Scientist: The target is ribonuclease VapC from Betaproteobacteria: MIVDAGPLLALFNPADRHHQACVSFLRGNEVSLVTTWPVLTEVMHLLRYSVDAQLRLLSWIDRGGLAIAELEQGSIGAVAGLIDRYRDRPMDLADASVVQLAVQTGCREVLSIDSDFDIYRLPDGAWLANPLRDNTH

The starting minibinder is: NREFLEFLGDLLEYQMKQHEEMVERVKKEGKDTKKARKINRKYRKFIEKEIKEWEKDEKKLEEEEANQ

Modelled complex:
Amino acid sequence: MIVDAGPLLALFNPADRHHQACVSFLRGNEVSLVTTWPVLTEVMHLLRYSVDAQLRLLSWIDRGGLAIAELEQGSIGAVAGLIDRYRDRPMDLADASVVQLAVQTGCREVLSIDSDFDIYRLPDGAWLANPLRDNTH
Amino acid sequence: NREFLEFLGDLLEYQMKQHEEMVERVKKEGKDTKKARKINRKYRKFIEKEIKEWEKDEKKLEEEEANQ
Repeated sequence: MIVDAGPLLALFNPADRHHQACVSFLRGNEVSLVTTWPVLTEVMHLLRYSVDAQLRLLSWIDRGGLAIAELEQGSIGAVAGLIDRYRDRPMDLADASVVQLAVQTGCREVLSIDSDFDIYRLPDGAWLANPLRDNTH
Repeated sequence: NREFLEFLGDLLEYQMKQHEEMVERVKKEGKDTKKARKINRKYRKFIEKEIKEWEKDEKKLEEEEANQ
């Protein structure tokens, strides 16, 4: 399962309105978690107010709780194409890296807080599934 | 699950430490208003509730590992 920046940031802030949903989901999760270097860079930037928070995230990654996947060098053209396609609802590099990782791996599940990933379509026309939104009962 | 549970424990420790440091800073800067105290108490209660849930999860996981 691919993890976007939003859920990772929500874990660090108990006052975030999505904090409890992310904690509850991940407590029950048995599927391997993976993200991208652009997502990690974004999270590290937004955690820059506390080196201690940054180091705790990196420790979890180092222990294998969250894997960091590499994008192929040939992916940069596809990433540029994604950003260009979604000009009217701008996709940042972290968002594009998540979509491209889904293409590269065939993984269709993205853990995200926002509805932005509801809009994105893979090159084959498929949607990404968001487990947090499927738990609206 | 052991890895996420350990990470969650690390987060709760961090969050309590940050809360305590923020409370002390607010007092030293003379910003310890009635509204600030109410926000701080609510935030602490929330962290303490999560610690209790974490303790239940830790105990449950220990029992599962003992039964393997």

Colleague: All structures and binding outcomes here are computed predictions, not experimental measurements.

Scientist: Binder Tyr14 hydrogen-bonds to target Ser50 and lies against Asp52, Ala53 and Arg56. Does mutating tyrosine 14 to histidine give better affinity than the start has?

Colleague: No, poorer predicted affinity, and no reliable pose. The smaller, more polar ring may cover that patch less well.

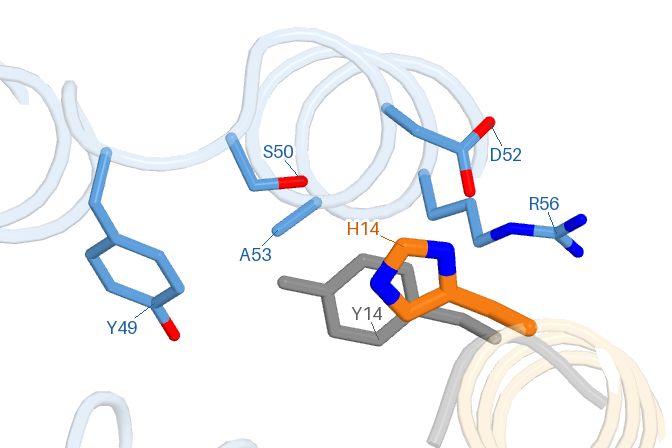
Tyrosine 14 to histidine, old side chain gray and new orange, with target Ser50, Asp52 and Arg56 in blue. Dashes in these pictures mark polar contacts in a single prediction; the text follows the consensus of the predictions, so the two can differ.

Scientist: Binder Glu50 hydrogen-bonds to target His19. Does glutamate 50 to aspartate, together with tyrosine 14 to leucine, reduce affinity?

Colleague: No, predicted affinity increases, and this becomes the working design. Leu14 loses target Ser50 but keeps Asp52, Ala53 and Arg56, while binder Gln18 takes over the Ser50 bond. Asp50 bonds to target His19 and Gln20. A closer fit may outweigh two salt bridges lost elsewhere, though neither mutation can be credited alone.

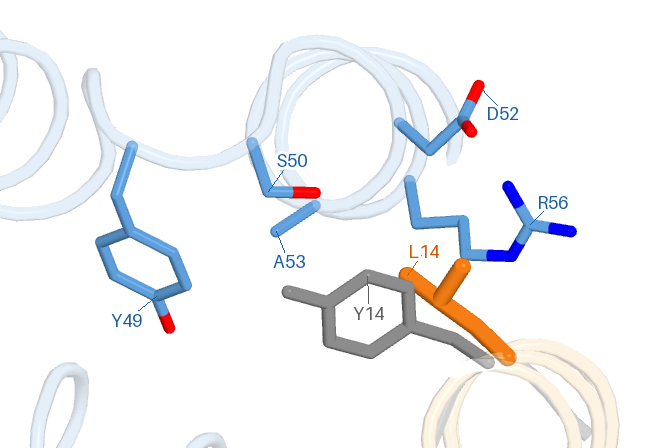
Tyrosine 14 to leucine, with target Ser50, Asp52, Ala53 and Arg56.

Scientist: Binder Ile39, in helix 2, has no lasting target contact. Is the isoleucine 39 to alanine variant better, worse or the same for binding?

Colleague: About the same, as predicted. Alanine makes no lasting contact either, which probably explains it. Ile39 stays.

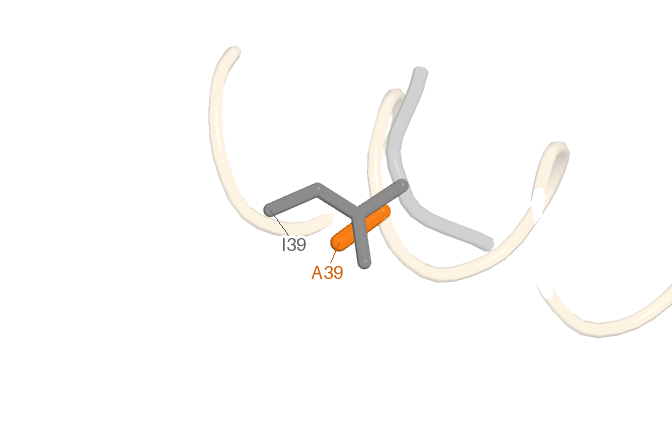
Isoleucine 39 to alanine, with no target residue near enough to draw.

Scientist: Binder Glu3 touches target Gly65, and binder Phe46 covers target Pro14 and Ala15. What do glutamate 3 to proline and phenylalanine 46 to leucine do to affinity?

Colleague: They raise it in the prediction, and both join the working design. Pro3 only grazes target Trp60 and Gly65, and Leu46 keeps the same partners, so the contacts don't explain the gain.

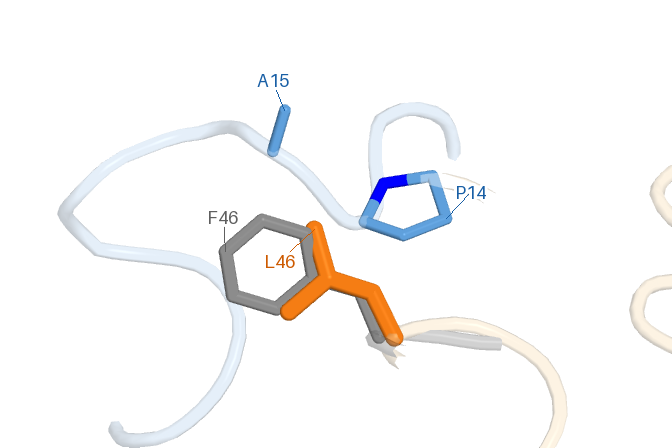
Phenylalanine 46 to leucine, with target Pro14 and Ala15.

Scientist: Binder Leu14 rests on target Asp52, Ala53 and Arg56, and binder Leu46 on target Pro14 and Ala15. Do leucine 14 to tyrosine and leucine 46 to lysine improve affinity?

Colleague: No, computed affinity is poorer, so both leucines stay. Tyr14 reaches target Phe12 and Ser50, but Lys46 merely brushes target Gln20, and hydrogen bonds to Ser50 and His19 disappear. Lysine may be ill suited to the nonpolar patch, though either mutation could be responsible.

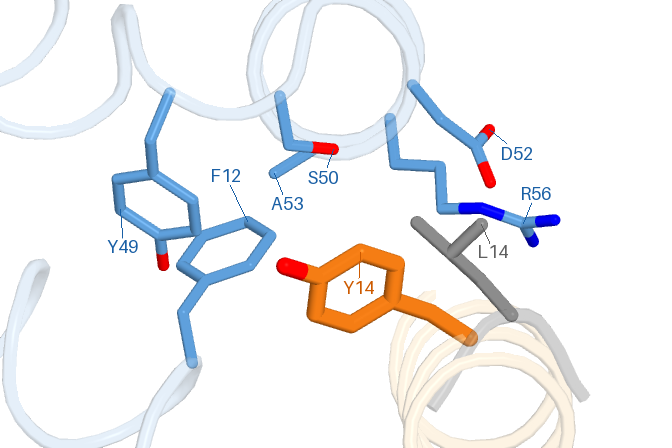
Leucine 14 to tyrosine, with target Phe12, Ser50, Ala53 and Arg56.

Scientist: Binder Phe7 sits among target Phe12, Arg56 and Trp60. Does phenylalanine 7 to tyrosine reduce affinity?

Colleague: Yes, modelled affinity decreases. Tyr7 keeps target Arg56 and Trp60 but trades Phe12 for Leu57. The added hydroxyl may displace the ring in this largely nonpolar site.

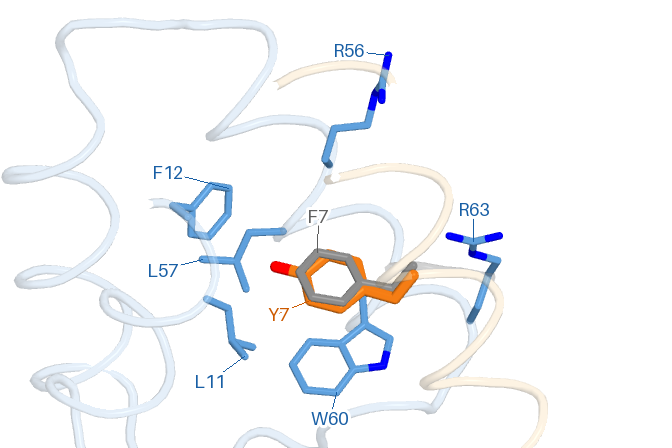
Phenylalanine 7 to tyrosine, with target Phe12, Arg56, Leu57 and Trp60.

Scientist: Binder Glu6 forms a salt bridge with target Arg63, and binder Leu11 meets the target's Leu11 and Phe12. With glutamate 6 to leucine and leucine 11 to phenylalanine, is binding better, worse or the same?

Colleague: Far worse, by prediction. Leu6 loses the bridge, and Phe11 touches target Phe12 and Ala53, leaving target Leu11. Lost charge pairing and excess bulk may both contribute.

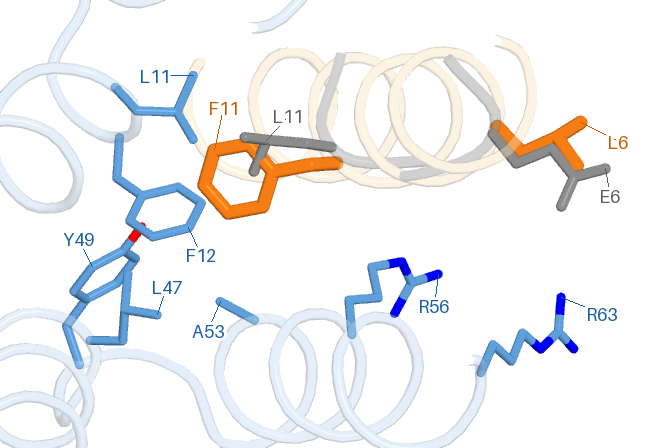
Leucine 11 to phenylalanine and glutamate 6 to leucine, with target Leu11, Phe12, Ala53 and Arg63.

Scientist: What does leucine 11 to lysine alone, at that same nonpolar contact, do to affinity?

Colleague: It lowers predicted affinity sharply, and no dependable pose emerges. Burying a charge against target Leu11 and Phe12 is probably costly, because lysine must shed its surrounding water.

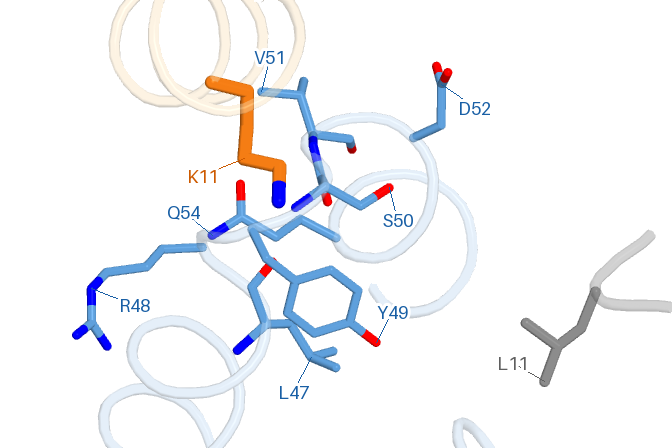
Leucine 11 to lysine, overlaid on the earlier design's pose, with target Leu47, Tyr49, Ser50 and Asp52.

Scientist: Binder Phe4 nestles against target Leu11, Leu26, Arg27 and Trp60, while binder Leu14 adjoins target Asp52, Ala53 and Arg56. Do phenylalanine 4 to valine and leucine 14 to glutamate give better affinity than the working design has?

Colleague: No, far poorer predicted affinity. Val4 retains only target Leu26. Glu14 bonds to target Ser50 and pairs with Arg56, but sits near the negative Asp52. An underfilled pocket and charge repulsion plausibly outweigh the new bonds.

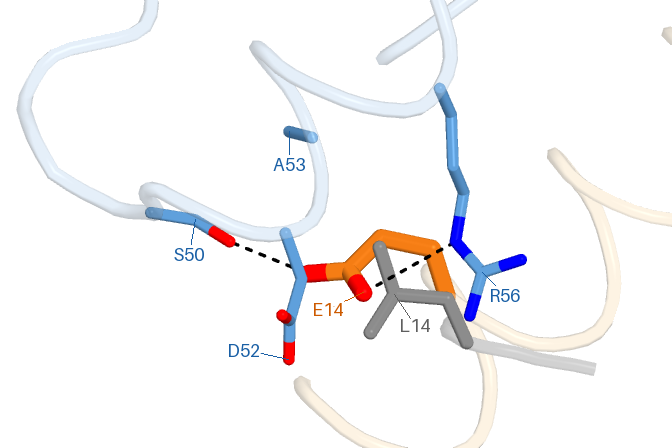
Leucine 14 to glutamate, with target Ser50, Asp52 and Arg56.

Scientist: Binder Gln15 touches target Pro14, and binder Asp50 hydrogen-bonds to target His19. Do glutamine 15 to glycine and aspartate 50 to valine reduce affinity?

Colleague: Yes, computed affinity falls steeply. Gly15 has no lasting contact, Val50 only skims target Pro14 and His19, and binder Tyr43 leaves target Pro14. Valine cannot replace the hydrogen bond, and flexible glycine may loosen helix 1.

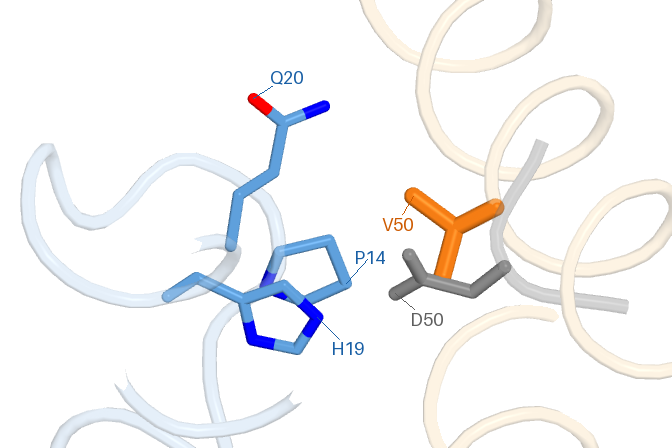
Aspartate 50 to valine, with target Pro14, His19 and Gln20.

Scientist: Binder Tyr43 lies on target Pro14 and Ala15. Is tyrosine 43 to phenylalanine, with aspartate 50 to lysine beside target His19, better, worse or the same?

Colleague: Worse for predicted binding. Phe43 scarcely reaches target Ala15. Lys50 still touches target His19 but hydrogen-bonds to Gln20 instead. Either reduced packing or the lost His19 bond could account for it.

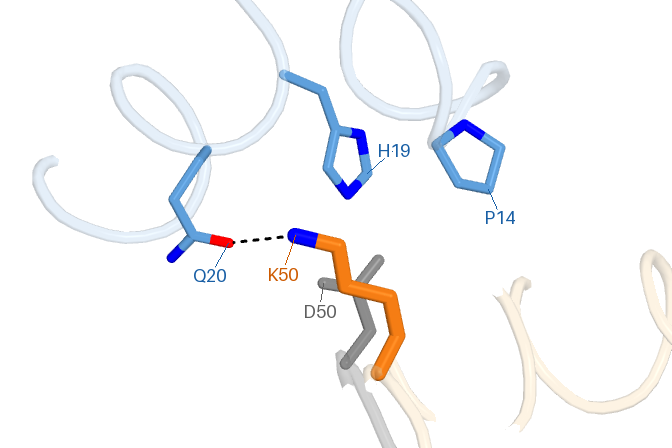
Aspartate 50 to lysine, with target Pro14, His19 and Gln20.

Scientist: Binder Pro3 grazes target Trp60 and Gly65, and binder Asn40 has no stable target partner. What do proline 3 to leucine and asparagine 40 to leucine do to affinity?

Colleague: Nothing meaningful; predicted affinity holds steady, and neither is kept. Leu3 contacts target Arg63, Gly64 and Gly65, while Leu40 finds no partner. The added contacts may be too peripheral to matter.

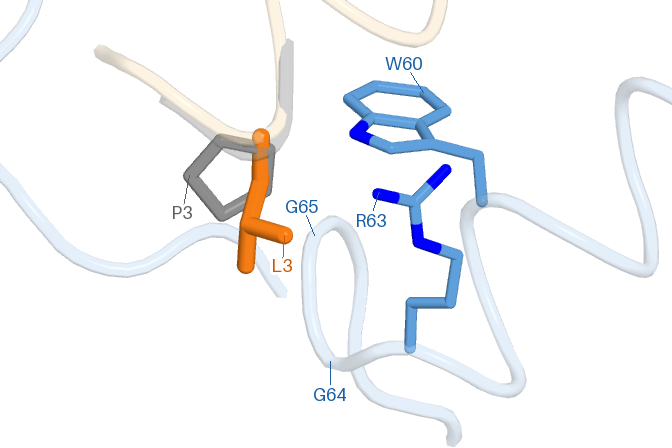
Proline 3 to leucine, with target Trp60, Arg63, Gly64 and Gly65.

Scientist: Binder Phe4 fills the site by target Leu26 and Trp60, and binder Leu14 covers target Ala53. Do phenylalanine 4 to glutamine and leucine 14 to asparagine improve affinity?

Colleague: No, expected affinity is much poorer, with no trustworthy pose. Polar amides are probably weak substitutes for nonpolar packing, though their separate effects are unknown.

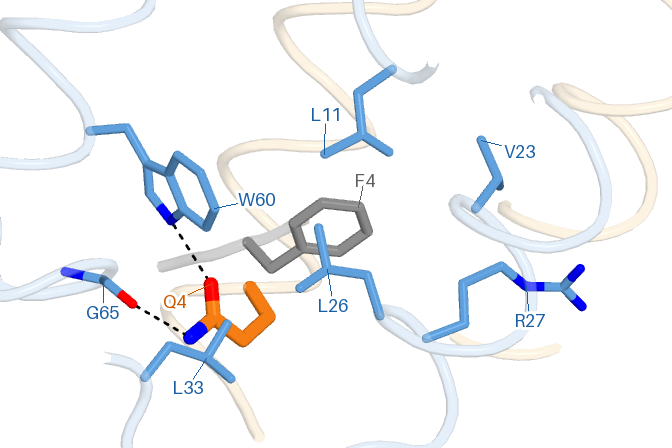
Phenylalanine 4 to glutamine, with target Leu11, Leu26, Arg27 and Trp60.

Scientist: With binder Leu14 on target Asp52, Ala53 and Arg56, and binder Asp50 on target His19, do leucine 14 to phenylalanine and aspartate 50 to glutamate reduce affinity?

Colleague: Yes, predicted affinity decreases. Phe14 adds target Phe12 and Ser50, and Glu50 keeps its hydrogen bond. However, binder Glu6, Phe7 and Gln18 lose target Arg63, Arg56 and Ser50, respectively. The larger side chains may shift helix 1.

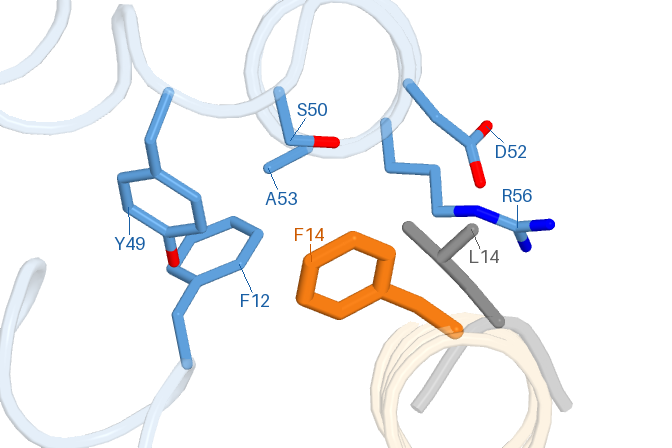
Leucine 14 to phenylalanine, with target Phe12, Ser50, Asp52 and Arg56.

Scientist: Binder Phe7 contacts target Phe12, Arg56 and Trp60, and binder Asp10 forms a salt bridge with target Arg63. Is the variant with phenylalanine 7 to leucine and aspartate 10 to proline better, worse or the same?

Colleague: Far worse in the prediction, and its placement is uncertain. Proline removes the charge and may distort the helix, while leucine probably underfills the aromatic site.

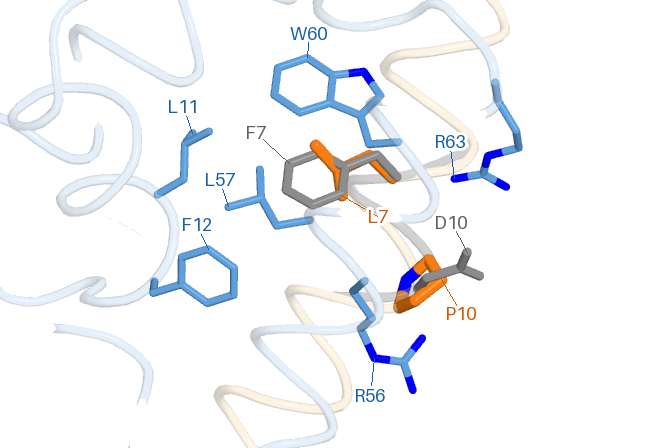
Phenylalanine 7 to leucine and aspartate 10 to proline, with target Phe12, Arg56, Trp60 and Arg63.

Scientist: At those same contacts, what do phenylalanine 7 to threonine and aspartate 10 to glutamine do to affinity?

Colleague: They lower computed affinity greatly, again without a reliable pose. Glutamine suits helices, so losing the ring, the charge or both seems damaging even without proline.

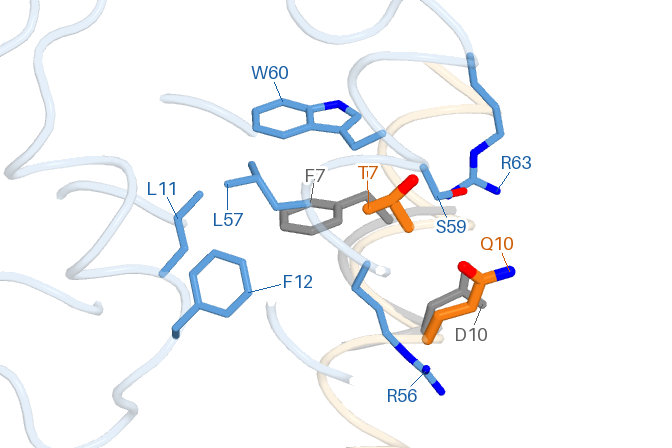
Phenylalanine 7 to threonine and aspartate 10 to glutamine, overlaid on the earlier design's pose, with target Phe12, Trp60 and Arg63.

Scientist: Does phenylalanine 7 to tryptophan alone, among target Phe12, Arg56 and Trp60, give better affinity than the working design has?

Colleague: No, far poorer modelled affinity. Trp7 keeps those partners, adds target Leu11 and hydrogen-bonds to the Arg56 backbone. Yet binder Glu6, Leu11 and Leu14 lose target Arg63, Leu11 and Ala53, respectively. The bigger ring seems to gain contacts at its neighbours' expense.

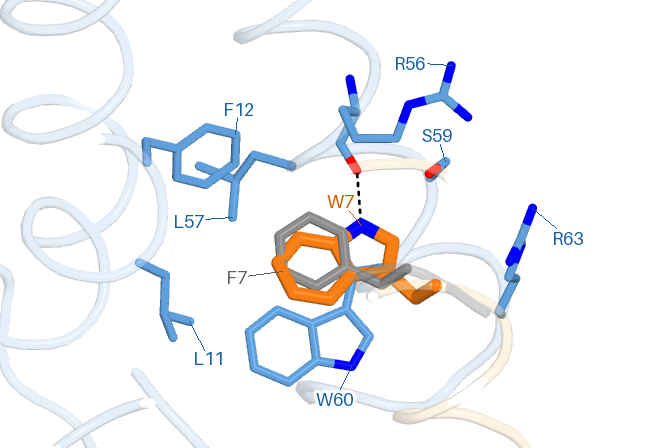
Phenylalanine 7 to tryptophan, with target Leu11, Phe12, Arg56 and Trp60.

Scientist: Binder Gln15 rests against target Pro14. Does glutamine 15 to leucine reduce affinity?

Colleague: No, predicted affinity increases, and the mutation joins the working design. Leu15 touches the same proline, whose nonpolar ring probably suits leucine better than an amide.

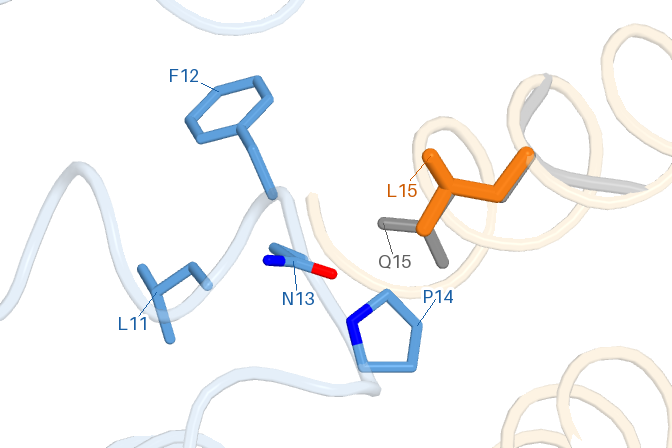
Glutamine 15 to leucine, with target Leu11, Phe12, Asn13 and Pro14.

Scientist: Which design is best overall?

Colleague: That one, carrying Pro3, Leu14, Leu15, Leu46 and Asp50. It is predicted to bind far better than the start, with a confidently modelled interface.

Its sequence is: NRPFLEFLGDLLELLMKQHEEMVERVKKEGKDTKKARKINRKYRKLIEKDIKEWEKDEKKLEEEEANQ

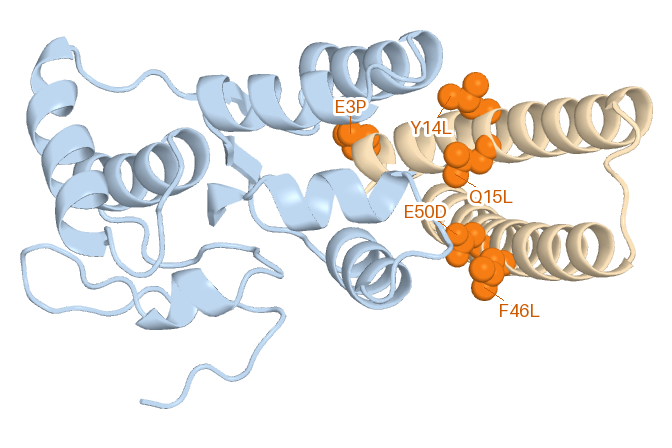
The final complex, target pale blue and binder pale orange, with side chains that differ from the start as orange spheres.

Scientist: What does this target want from a binder?

Colleague: The predictions favor a closely fitted nonpolar face on helix 1. Binder Phe4, Phe7 and Leu11 cover the surface around target Leu11, Phe12 and Trp60, binder Leu14 lies over target Ala53, and binder Leu15 meets target Pro14. From helix 2, Tyr43 and Leu46 cover target Pro14 and Ala15.

Polar contacts border that core. Binder Glu6 and Asp10 pair with target Arg63, and binder Glu53 and Asp57 with target Arg27. Binder Gln18 hydrogen-bonds to target Ser50, and binder Asp50 to target His19 and Gln20.

Single mutations give the clearest predicted preferences in the binder: phenylalanine over tyrosine or tryptophan at 7, leucine over glutamine at 15, and avoiding lysine at 11 or histidine at 14. Paired mutations suggest, less certainly, keeping a large nonpolar ring at 4, leucine at 14 and 46, and aspartate at 50. Overall, the predictions favor avoiding charges in the core, proline or glycine midway along helix 1, and bulk that adds contacts by disturbing others.